The target is a DUF2513 domain-containing protein from Orrella dioscoreae.

Target sequence: MQREFDLVVTILGGLRDAPAAWLSTAEVVAAVQHPGADAISEERVLHHLHIMEDAGLVTRMDAVVDTRWRLTWTGYDTLDGDEDDDADV

Starting nanobody, numbered sequentially along the chain: QVQLVESGGGLVQAGGSLRLSCAASGSTDGVLKEGWYRQAPGKQRELVATIFVTGSLNYADSVKGRFTISRDNAKNTVYLQMNSLKPEDTAVYYCRHVHWEDHRVTTYWGQGTQVTVSS

Predicted starting complex, target first:
């Protein structure tokens, strides 16, 4: 449970801090690796990206050659926002 | 499941101070952010202060320099130190937590504590 939460927070931070608006799955996988720690598999990262999408934290764009990911408004708000976004529905 | 209990509200003269507490019961796992909101009669609920999982803090402009949010991890308690209180600070203050649990983002609210600042 705690390791799954840490990965969710790390994915949020990776997408927030990325220089591009959208990251491919491979780019997200690269963004979450830490030097000296065990490698985190693409399968595990992709699993969490789908869970986070279902929870409304990230969204994807299916392109012809790859899938790309970015934070939703709720995803940004989770790390940095200070407003209730009830009005955005 | 998480339950939030606020305390520390009351009546105070303008210029005075109060410290609000929000004790969380249940798991502290997966806390994304914790904070305080307030609602005066006839007005919309508004943000006062937030602590994020990253350690970042944010304050409403109207309270910057007067209010301080802090956390005691050992007690699972978030505090709001309110200094230089003004009649405009009169409101019901609510604690809010946002958690990642069961693969969902879940928001919890406390019952509220009344703060009344007399002129």

All structures and changes in binding described here come from computation, not measurement.

## Mutant 1

The template, meaning the best design so far, is initially the starting nanobody. Its Leu32, in CDR1, rests against target Phe5 and Thr78, while Thr54, in CDR2, grazes target Arg16 and Leu79. Does changing Leu32 to Phe and Thr54 to Arg make a better binder?

Prediction: No, a far poorer one is expected, and the template stays. No reliable bound structure emerges, so contacts cannot show whether either replacement, or their combination, is responsible.

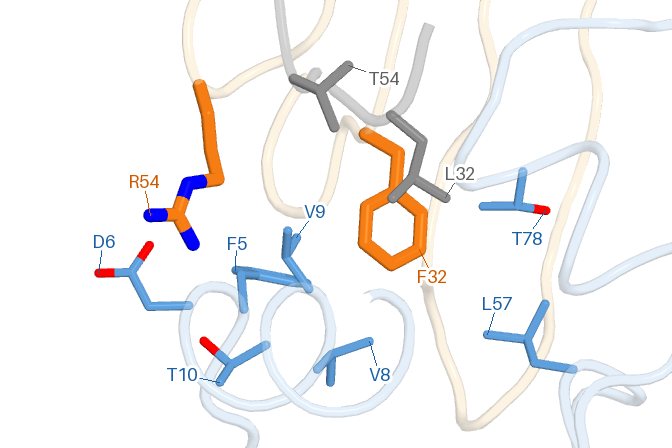
Leu32 to Phe and Thr54 to Arg, with old side chains gray, new ones orange, and target residues, including Phe5, Val9 and Thr78, blue. Dashes in these pictures mark polar contacts in a single prediction; a bond that most other predictions lack is treated as absent in the text.

## Mutant 2

Binder Asp29 brushes target Gln2, and binder Asn58 hydrogen-bonds to target Asp82. Does a mutant with Asp29 to Ile and Asn58 to Val outperform the template?

Prediction: No, it underperforms badly in the model, finds no convincing placement and is dropped. Valine has no side-chain hydrogen-bond donor to offer Asp82, which may contribute.

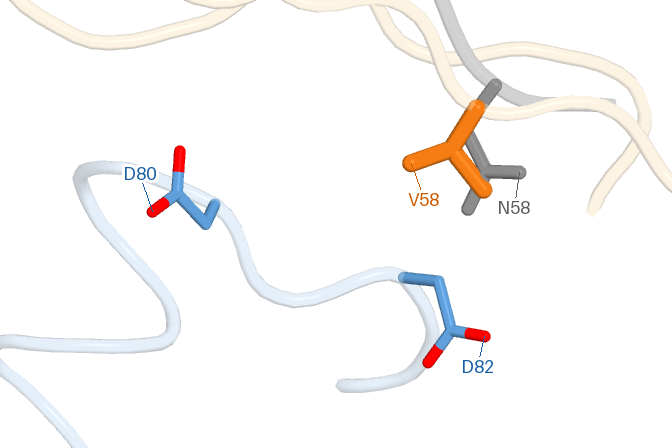
Asn58 to Val, with target Asp80 and Asp82.

## Mutant 3

Binder Leu32 still meets target Phe5 and Thr78, and binder Asn58 bonds to target Asp82. Is binding preserved, improved or reduced after Leu32 to Phe and Asn58 to Arg?

Prediction: Computed binding is greatly improved, and this mutant becomes the template. Phe32 keeps leucine's partners and also reaches target Val8, Val9 and Leu12. Arg58 hydrogen-bonds to the backbone of target Asp80 and lies against Asp82. The larger ring probably covers the hydrophobic helical surface more fully, while arginine suits an acidic stretch. Their shares of the gain cannot be separated.

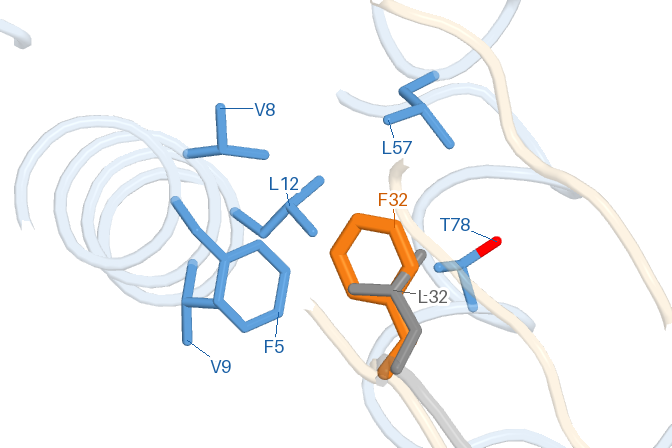
Leu32 to Phe, with target Phe5, Val8, Val9, Leu12, Leu57 and Thr78.

## Mutant 4

Binder Phe32 sits among target Phe5, Val8, Val9, Leu12 and Thr78, and binder Phe52, in CDR2, covers target Leu79, Asp80 and Gly81. In which direction do Phe32 to Thr and Phe52 to Arg push binding?

Prediction: Steeply downward in the model, so the template stands. The complex is too uncertain to inspect, but removing both aromatic rings plausibly costs much of the buried surface.

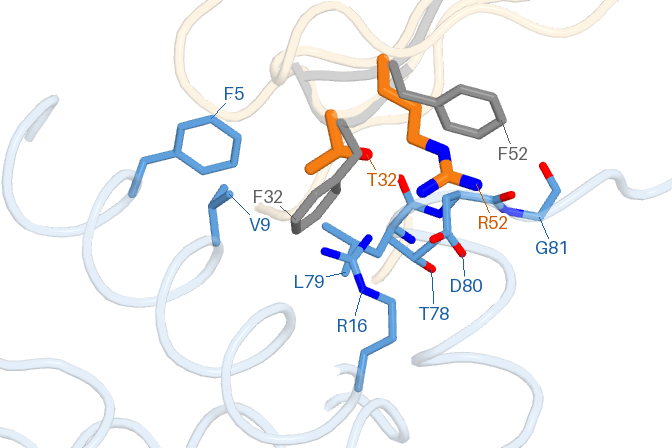
Phe32 to Thr and Phe52 to Arg, laid onto the template's pose near target Phe5, Val9 and Thr78 through Gly81.

## Mutant 5

Binder Val53 touches target Phe5 and Val9. Binder Trp100, in CDR3, nestles among target Phe5, Val8, Ile51, Ala55 and Leu57. Is the version with Val53 to Trp and Trp100 to Tyr a better binder?

Prediction: No, it is predicted to be much poorer, with no dependable binding geometry, and is discarded. Tryptophan may crowd the space that valine fills, while the smaller, more polar tyrosine may cover the hydrophobic patch less well.

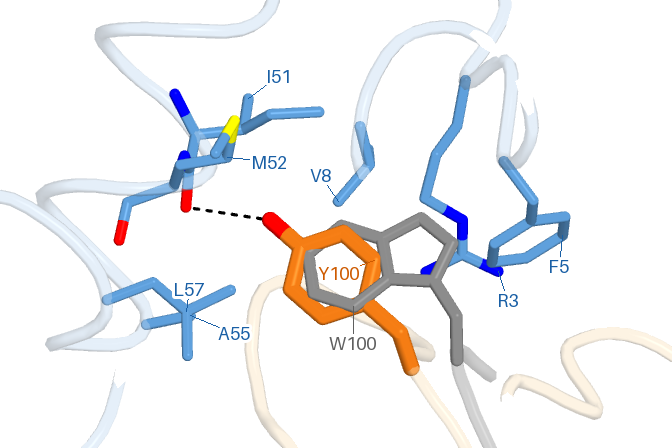
Trp100 to Tyr, with target residues including Phe5, Val8, Ile51, Ala55 and Leu57.

## Mutant 6

In the binder's CDR1, Asp29 lies against target Met1 and Val31 skims target Phe5. Does a mutant with Asp29 to Lys and Val31 to Phe outperform the template?

Prediction: No, it is expected to underperform by a wide margin and is not kept. Its placement is uncertain, and the modest original contacts do not explain so large a loss.

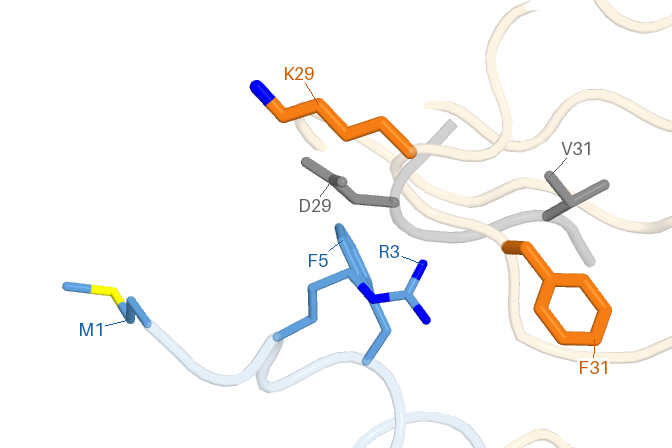
Asp29 to Lys and Val31 to Phe, with target Met1, Arg3 and Phe5.

## Mutant 7

Binder Lys33 forms a salt bridge with target Asp77 and hydrogen-bonds to the backbone of Asp77 and Gly81. Binder Arg58 engages target Asp80 and Asp82. Is binding preserved, improved or reduced following Lys33 to Glu and Arg58 to Lys?

Prediction: Modelled binding is sharply reduced, no trustworthy complex appears, and the template remains. Glutamate is probably repelled by the acidic surroundings. Lysine keeps the charge at position 58 but may not reproduce arginine's hydrogen bonding.

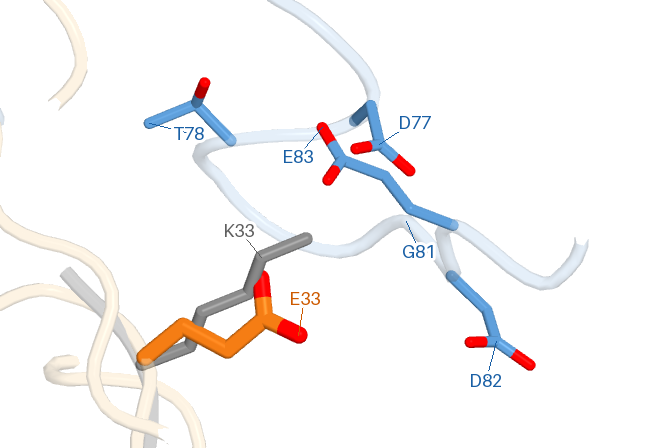
Lys33 to Glu, laid onto the template's pose near target Asp77, Thr78, Gly81, Asp82 and Glu83.

## Mutant 8

Binder Arg58 bonds to the backbone of target Asp80 and touches Asp82, while binder Arg96, in CDR3, just reaches target Asp86. Which way do Arg58 to Ser and Arg96 to Gly move binding?

Prediction: Far downward by computation, with no settled placement, so neither is kept. Both replacements remove positive charge facing the target's acidic tail, and glycine may also loosen the base of CDR3.

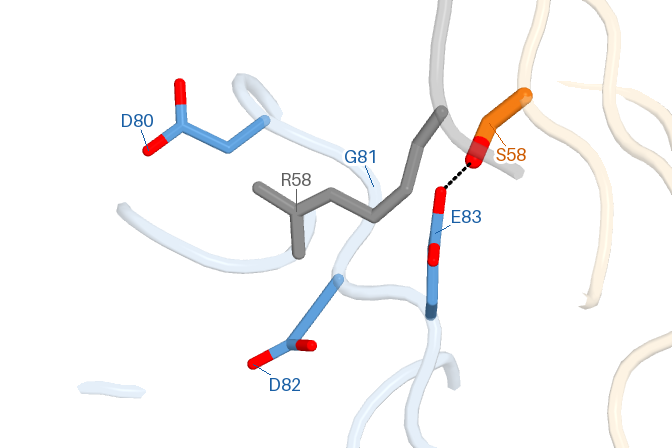
Arg58 to Ser, with target Asp80, Gly81, Asp82 and Glu83.

## Mutant 9

Binder Phe32 contacts target Phe5, Val8, Val9, Leu12 and Thr78, and binder Arg96 grazes target Asp86. Do Phe32 to Met and Arg96 to Lys give a better binder?

Prediction: No, a much poorer one is predicted, and the template holds. Met32 retains target Phe5, Val9 and Thr78 but misses Val8 and Leu12. Lys96 gains a salt bridge with Asp86, while binder Thr54 and Trp109 lose their contacts with target Leu79 and Val89, respectively. The new charge pair apparently cannot make up for the lost hydrophobic packing.

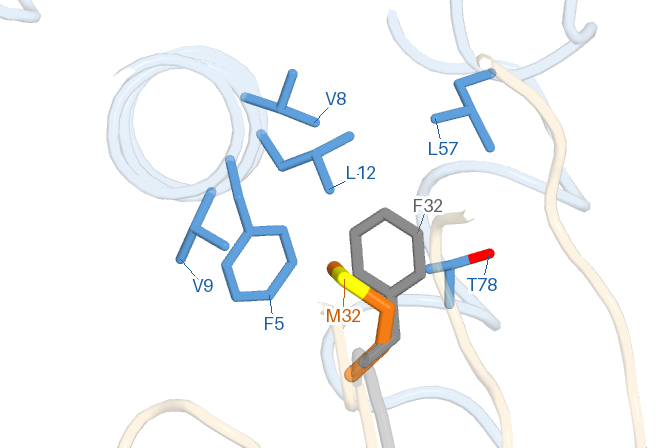
Phe32 to Met, with target Phe5, Val8, Val9, Leu12, Leu57 and Thr78.

## Mutant 10

Binder Phe32 spans that same hydrophobic patch, whereas binder His99, in CDR3, has no lasting target contact. Does a mutant with Phe32 to Leu and His99 to Met outperform the template?

Prediction: No, it underperforms in the model and is set aside. Leu32 reaches only target Phe5 and Thr78, Met99 finds no steady partner, and binder Trp109 loses target Val89. Reduced coverage at position 32 is the likeliest cause, although an indirect effect of Met99 remains possible.

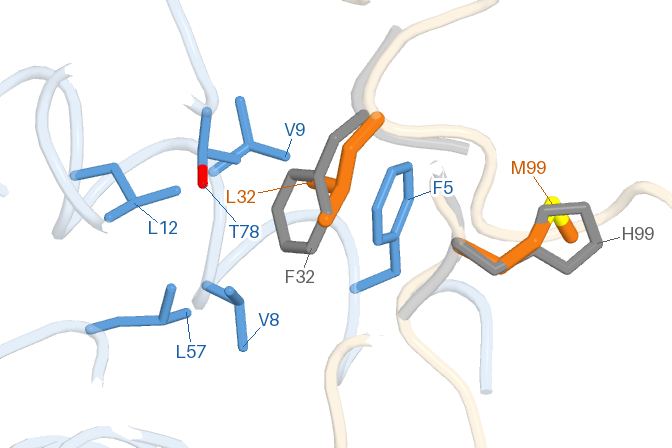
Phe32 to Leu and His99 to Met, with target residues including Phe5, Val8, Val9, Leu12 and Thr78.

## Mutant 11

Binder Phe52 lies over target Leu79, Asp80 and Gly81, and binder Arg104, in CDR3, brushes target Ala55. Is binding preserved, improved or reduced after Phe52 to Leu and Arg104 to Met?

Prediction: Computed binding is roughly preserved, and the template is unchanged. Leu52 keeps only Asp80, and Met104 still skims Ala55. Binder Lys33 gains contact with target Thr78, while binder Thr54, Arg58 and Trp109 lose their packing against target Leu79, Asp82 and Val89, respectively. A ring at position 52 therefore seems dispensable, at least in this pairing.

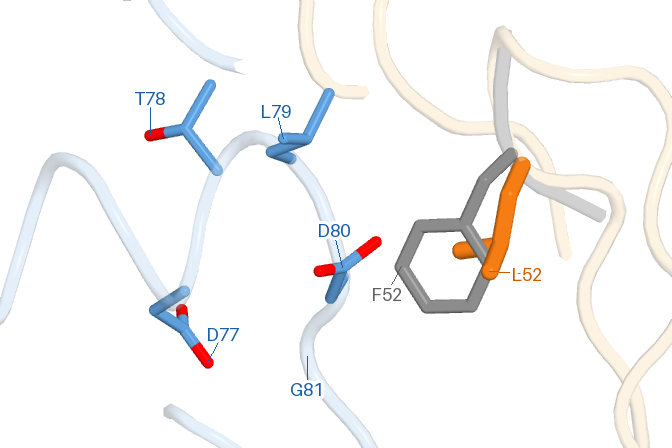
Phe52 to Leu, with target Asp77 through Gly81.

## Mutant 12

Binder Asp29 touches target Met1, and binder Val105, in CDR3, leans on Leu57 in a target loop. In which direction do Asp29 to Leu and Val105 to Ser push binding?

Prediction: Strongly downward in the model, leaving no credible complex, and the mutant is dropped. Serine probably gives up the hydrophobic contact with Leu57, though losing Asp29 may matter too.

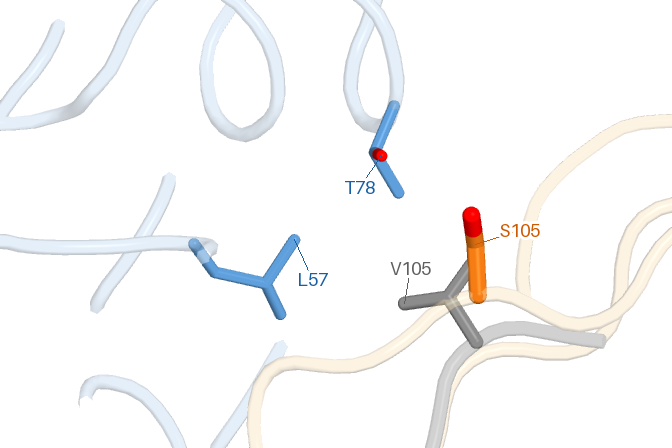
Val105 to Ser, laid onto the template's pose near target Leu57 and Thr78.

## Mutant 13

Binder Asp29 meets target Met1, and binder Phe32 fits between the target's first helix and Thr78. Is the version with Asp29 to Gln and Phe32 to Tyr a better binder?

Prediction: No, it is expected to be far poorer, cannot be placed reliably and is not kept. Tyrosine's hydroxyl may be hard to accommodate among nonpolar side chains, but every mutant so far lacking Asp29 also fares badly, so the cause is ambiguous.

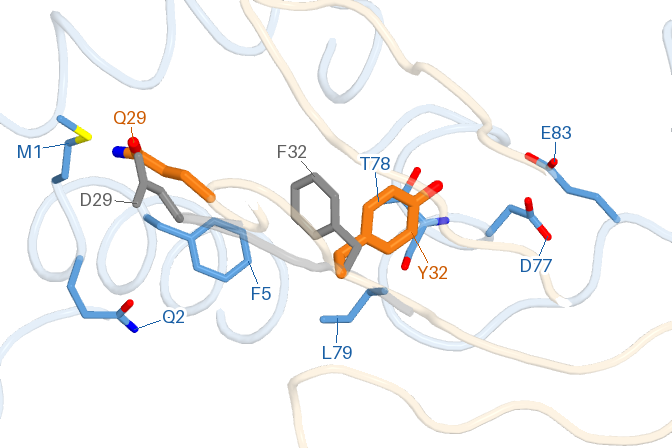
Asp29 to Gln and Phe32 to Tyr, laid onto the template's pose near target residues including Met1, Gln2, Phe5 and Thr78.

## Mutant 14

Binder Gly30, in CDR1, lightly touches target Phe5, and binder Arg58 engages target Asp80 and Asp82. Does a mutant with Gly30 to Ala and Arg58 to Leu outperform the template?

Prediction: No, its modelled binding falls far short, with no clear bound arrangement, so the template stays. Leucine offers the acidic stretch neither charge nor side-chain hydrogen bonds, and alanine may restrict a loop shape that glycine allows.

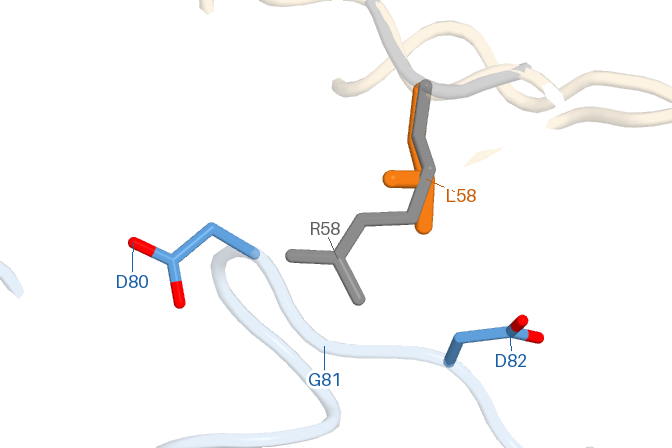
Arg58 to Leu, laid onto the template's pose near target Asp80, Gly81 and Asp82.

## Mutant 15

Binder Lys33 pairs with the charge of target Asp77 and bonds to the backbone of Asp77 and Gly81. Binder His99 has no steady target partner. Is binding preserved, improved or reduced following Lys33 to Gln and His99 to Val?

Prediction: Computed binding is improved, and this mutant becomes the template. Gln33 hydrogen-bonds to the backbone of target Asp77 and Thr78. The salt bridge is gone, binder Arg58 no longer rests on target Asp82, and Val99 makes no lasting contact. Neutral glutamine may be less costly to bury than lysine, or valine may steady CDR3; neither effect is isolated.

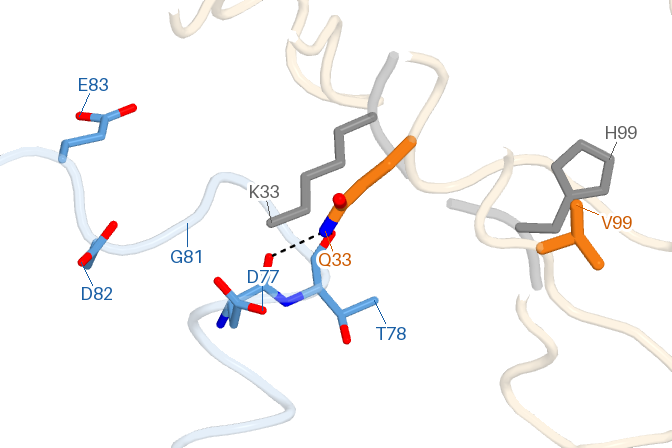
Lys33 to Gln and His99 to Val, with target Asp77, Thr78, Gly81, Asp82 and Glu83.

## Mutant 16

In the new template, Asp29 grazes target Met1 and Phe5, and binder Thr54 rests against target Leu79. Which way do Asp29 to Thr and Thr54 to Pro move binding?

Prediction: Sharply downward by computation, without a dependable structure, so neither is carried forward. Proline may distort CDR2, and the loss of Asp29 is again a possible cause.

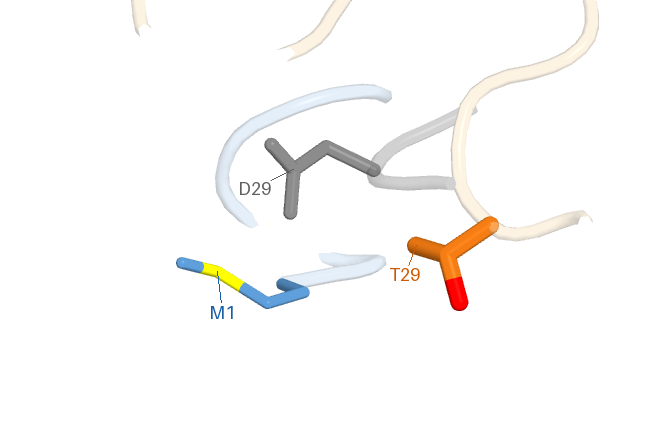
Asp29 to Thr, laid onto the template's pose near target Met1.

## Mutant 17

Binder Phe52 now contacts target Asp80 and Gly81, while binder Arg58 skims target Asp80 through Glu83. Do Phe52 to Trp and Arg58 to Leu make a better binder?

Prediction: No, a much poorer one is predicted, its position on the target is unresolved, and the template stands. Tryptophan may be too bulky here, and arginine's charge may matter even when its direct contacts are light.

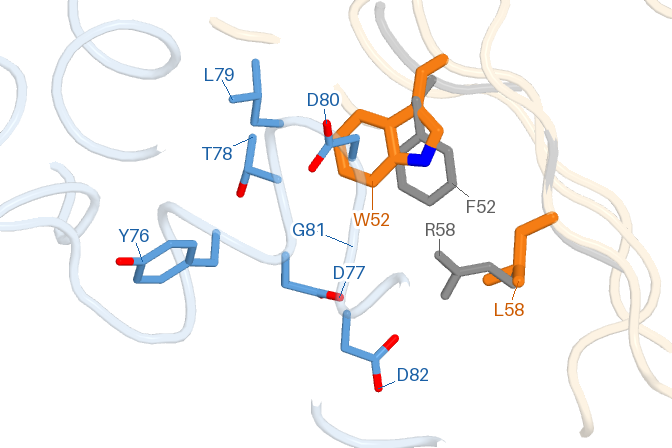
Phe52 to Trp and Arg58 to Leu, laid onto the template's pose near target Tyr76 through Asp82.

## Mutant 18

In the binder's CDR2, Thr54 touches target Leu79 and Ser56 just reaches target Asp80. Does a mutant with Thr54 to Arg and Ser56 to Arg outperform the template?

Prediction: Yes, it outperforms in the model and becomes the template. Arg54 lies along target Val9 and Leu79 and forms salt bridges with Asp17 and Asp80, while Arg56 hydrogen-bonds to the backbone of target Asp80. Arginine's long stem and charged tip seem suited to a hydrophobic patch with an acidic rim. Arg54 also appears in the poorly performing Mutant 1, however, so any benefit probably depends on the accompanying replacements.

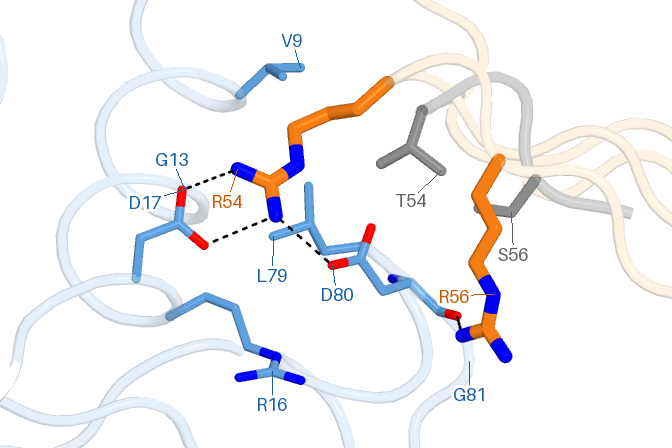
Thr54 to Arg and Ser56 to Arg, with target residues including Val9, Asp17, Leu79 and Asp80.

## What the target wants

The best design overall is Mutant 18, predicted to bind far better than the starting nanobody, with a confidently modelled interface. It carries Leu32 to Phe, Lys33 to Gln, Thr54 to Arg, Ser56 to Arg, Asn58 to Arg and His99 to Val.

Final sequence: QVQLVESGGGLVQAGGSLRLSCAASGSTDGVFQEGWYRQAPGKQRELVATIFVRGRLRYADSVKGRFTISRDNAKNTVYLQMNSLKPEDTAVYYCRHVVWEDHRVTTYWGQGTQVTVSS

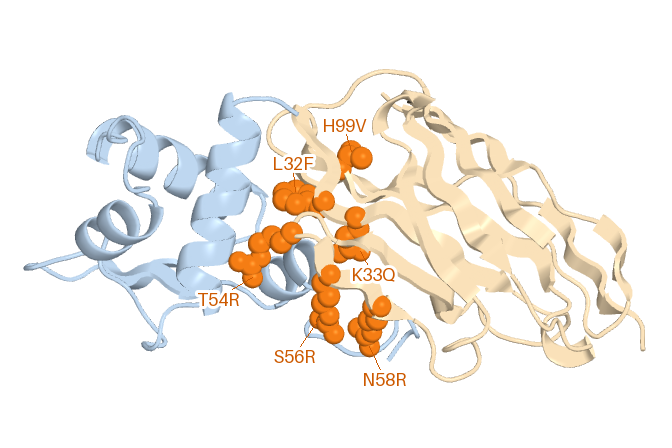
The whole final complex, with the target pale blue, the binder pale orange and side chains that differ from the start as orange spheres.

The predictions favor a hydrophobic center around target Phe5. Binder Phe32 covers target Phe5, Val8, Leu12 and Thr78, and the compact binder Val53 meets target Phe5 and Val9. Binder Trp100 extends this surface to target Ile51, Ala55 and Leu57, flanked by binder His103 and Val105. Binder position 52, beside target Asp80, appears to accept phenylalanine or leucine.

Around that center, they favor hydrogen-bond donors and positive charge. Binder Gln33 bonds to the target backbone at Asp77 and Thr78. The CDR2 arginines face the acidic rim: Arg54 reaches target Asp17 and Asp80, Arg56 the backbone of target Asp80, and Arg58 now the backbone of target Gly81 and the charge of Asp85.

Because replacements come in pairs, the cautions are tentative. The predictions disfavor smaller or more polar residues at binder positions 32, 100 and 105, negative charge at 33, tryptophan at 52 or 53, arginine at 52, proline at 54, and giving up Arg58. They also favor keeping binder Asp29, although its light contacts do not explain why.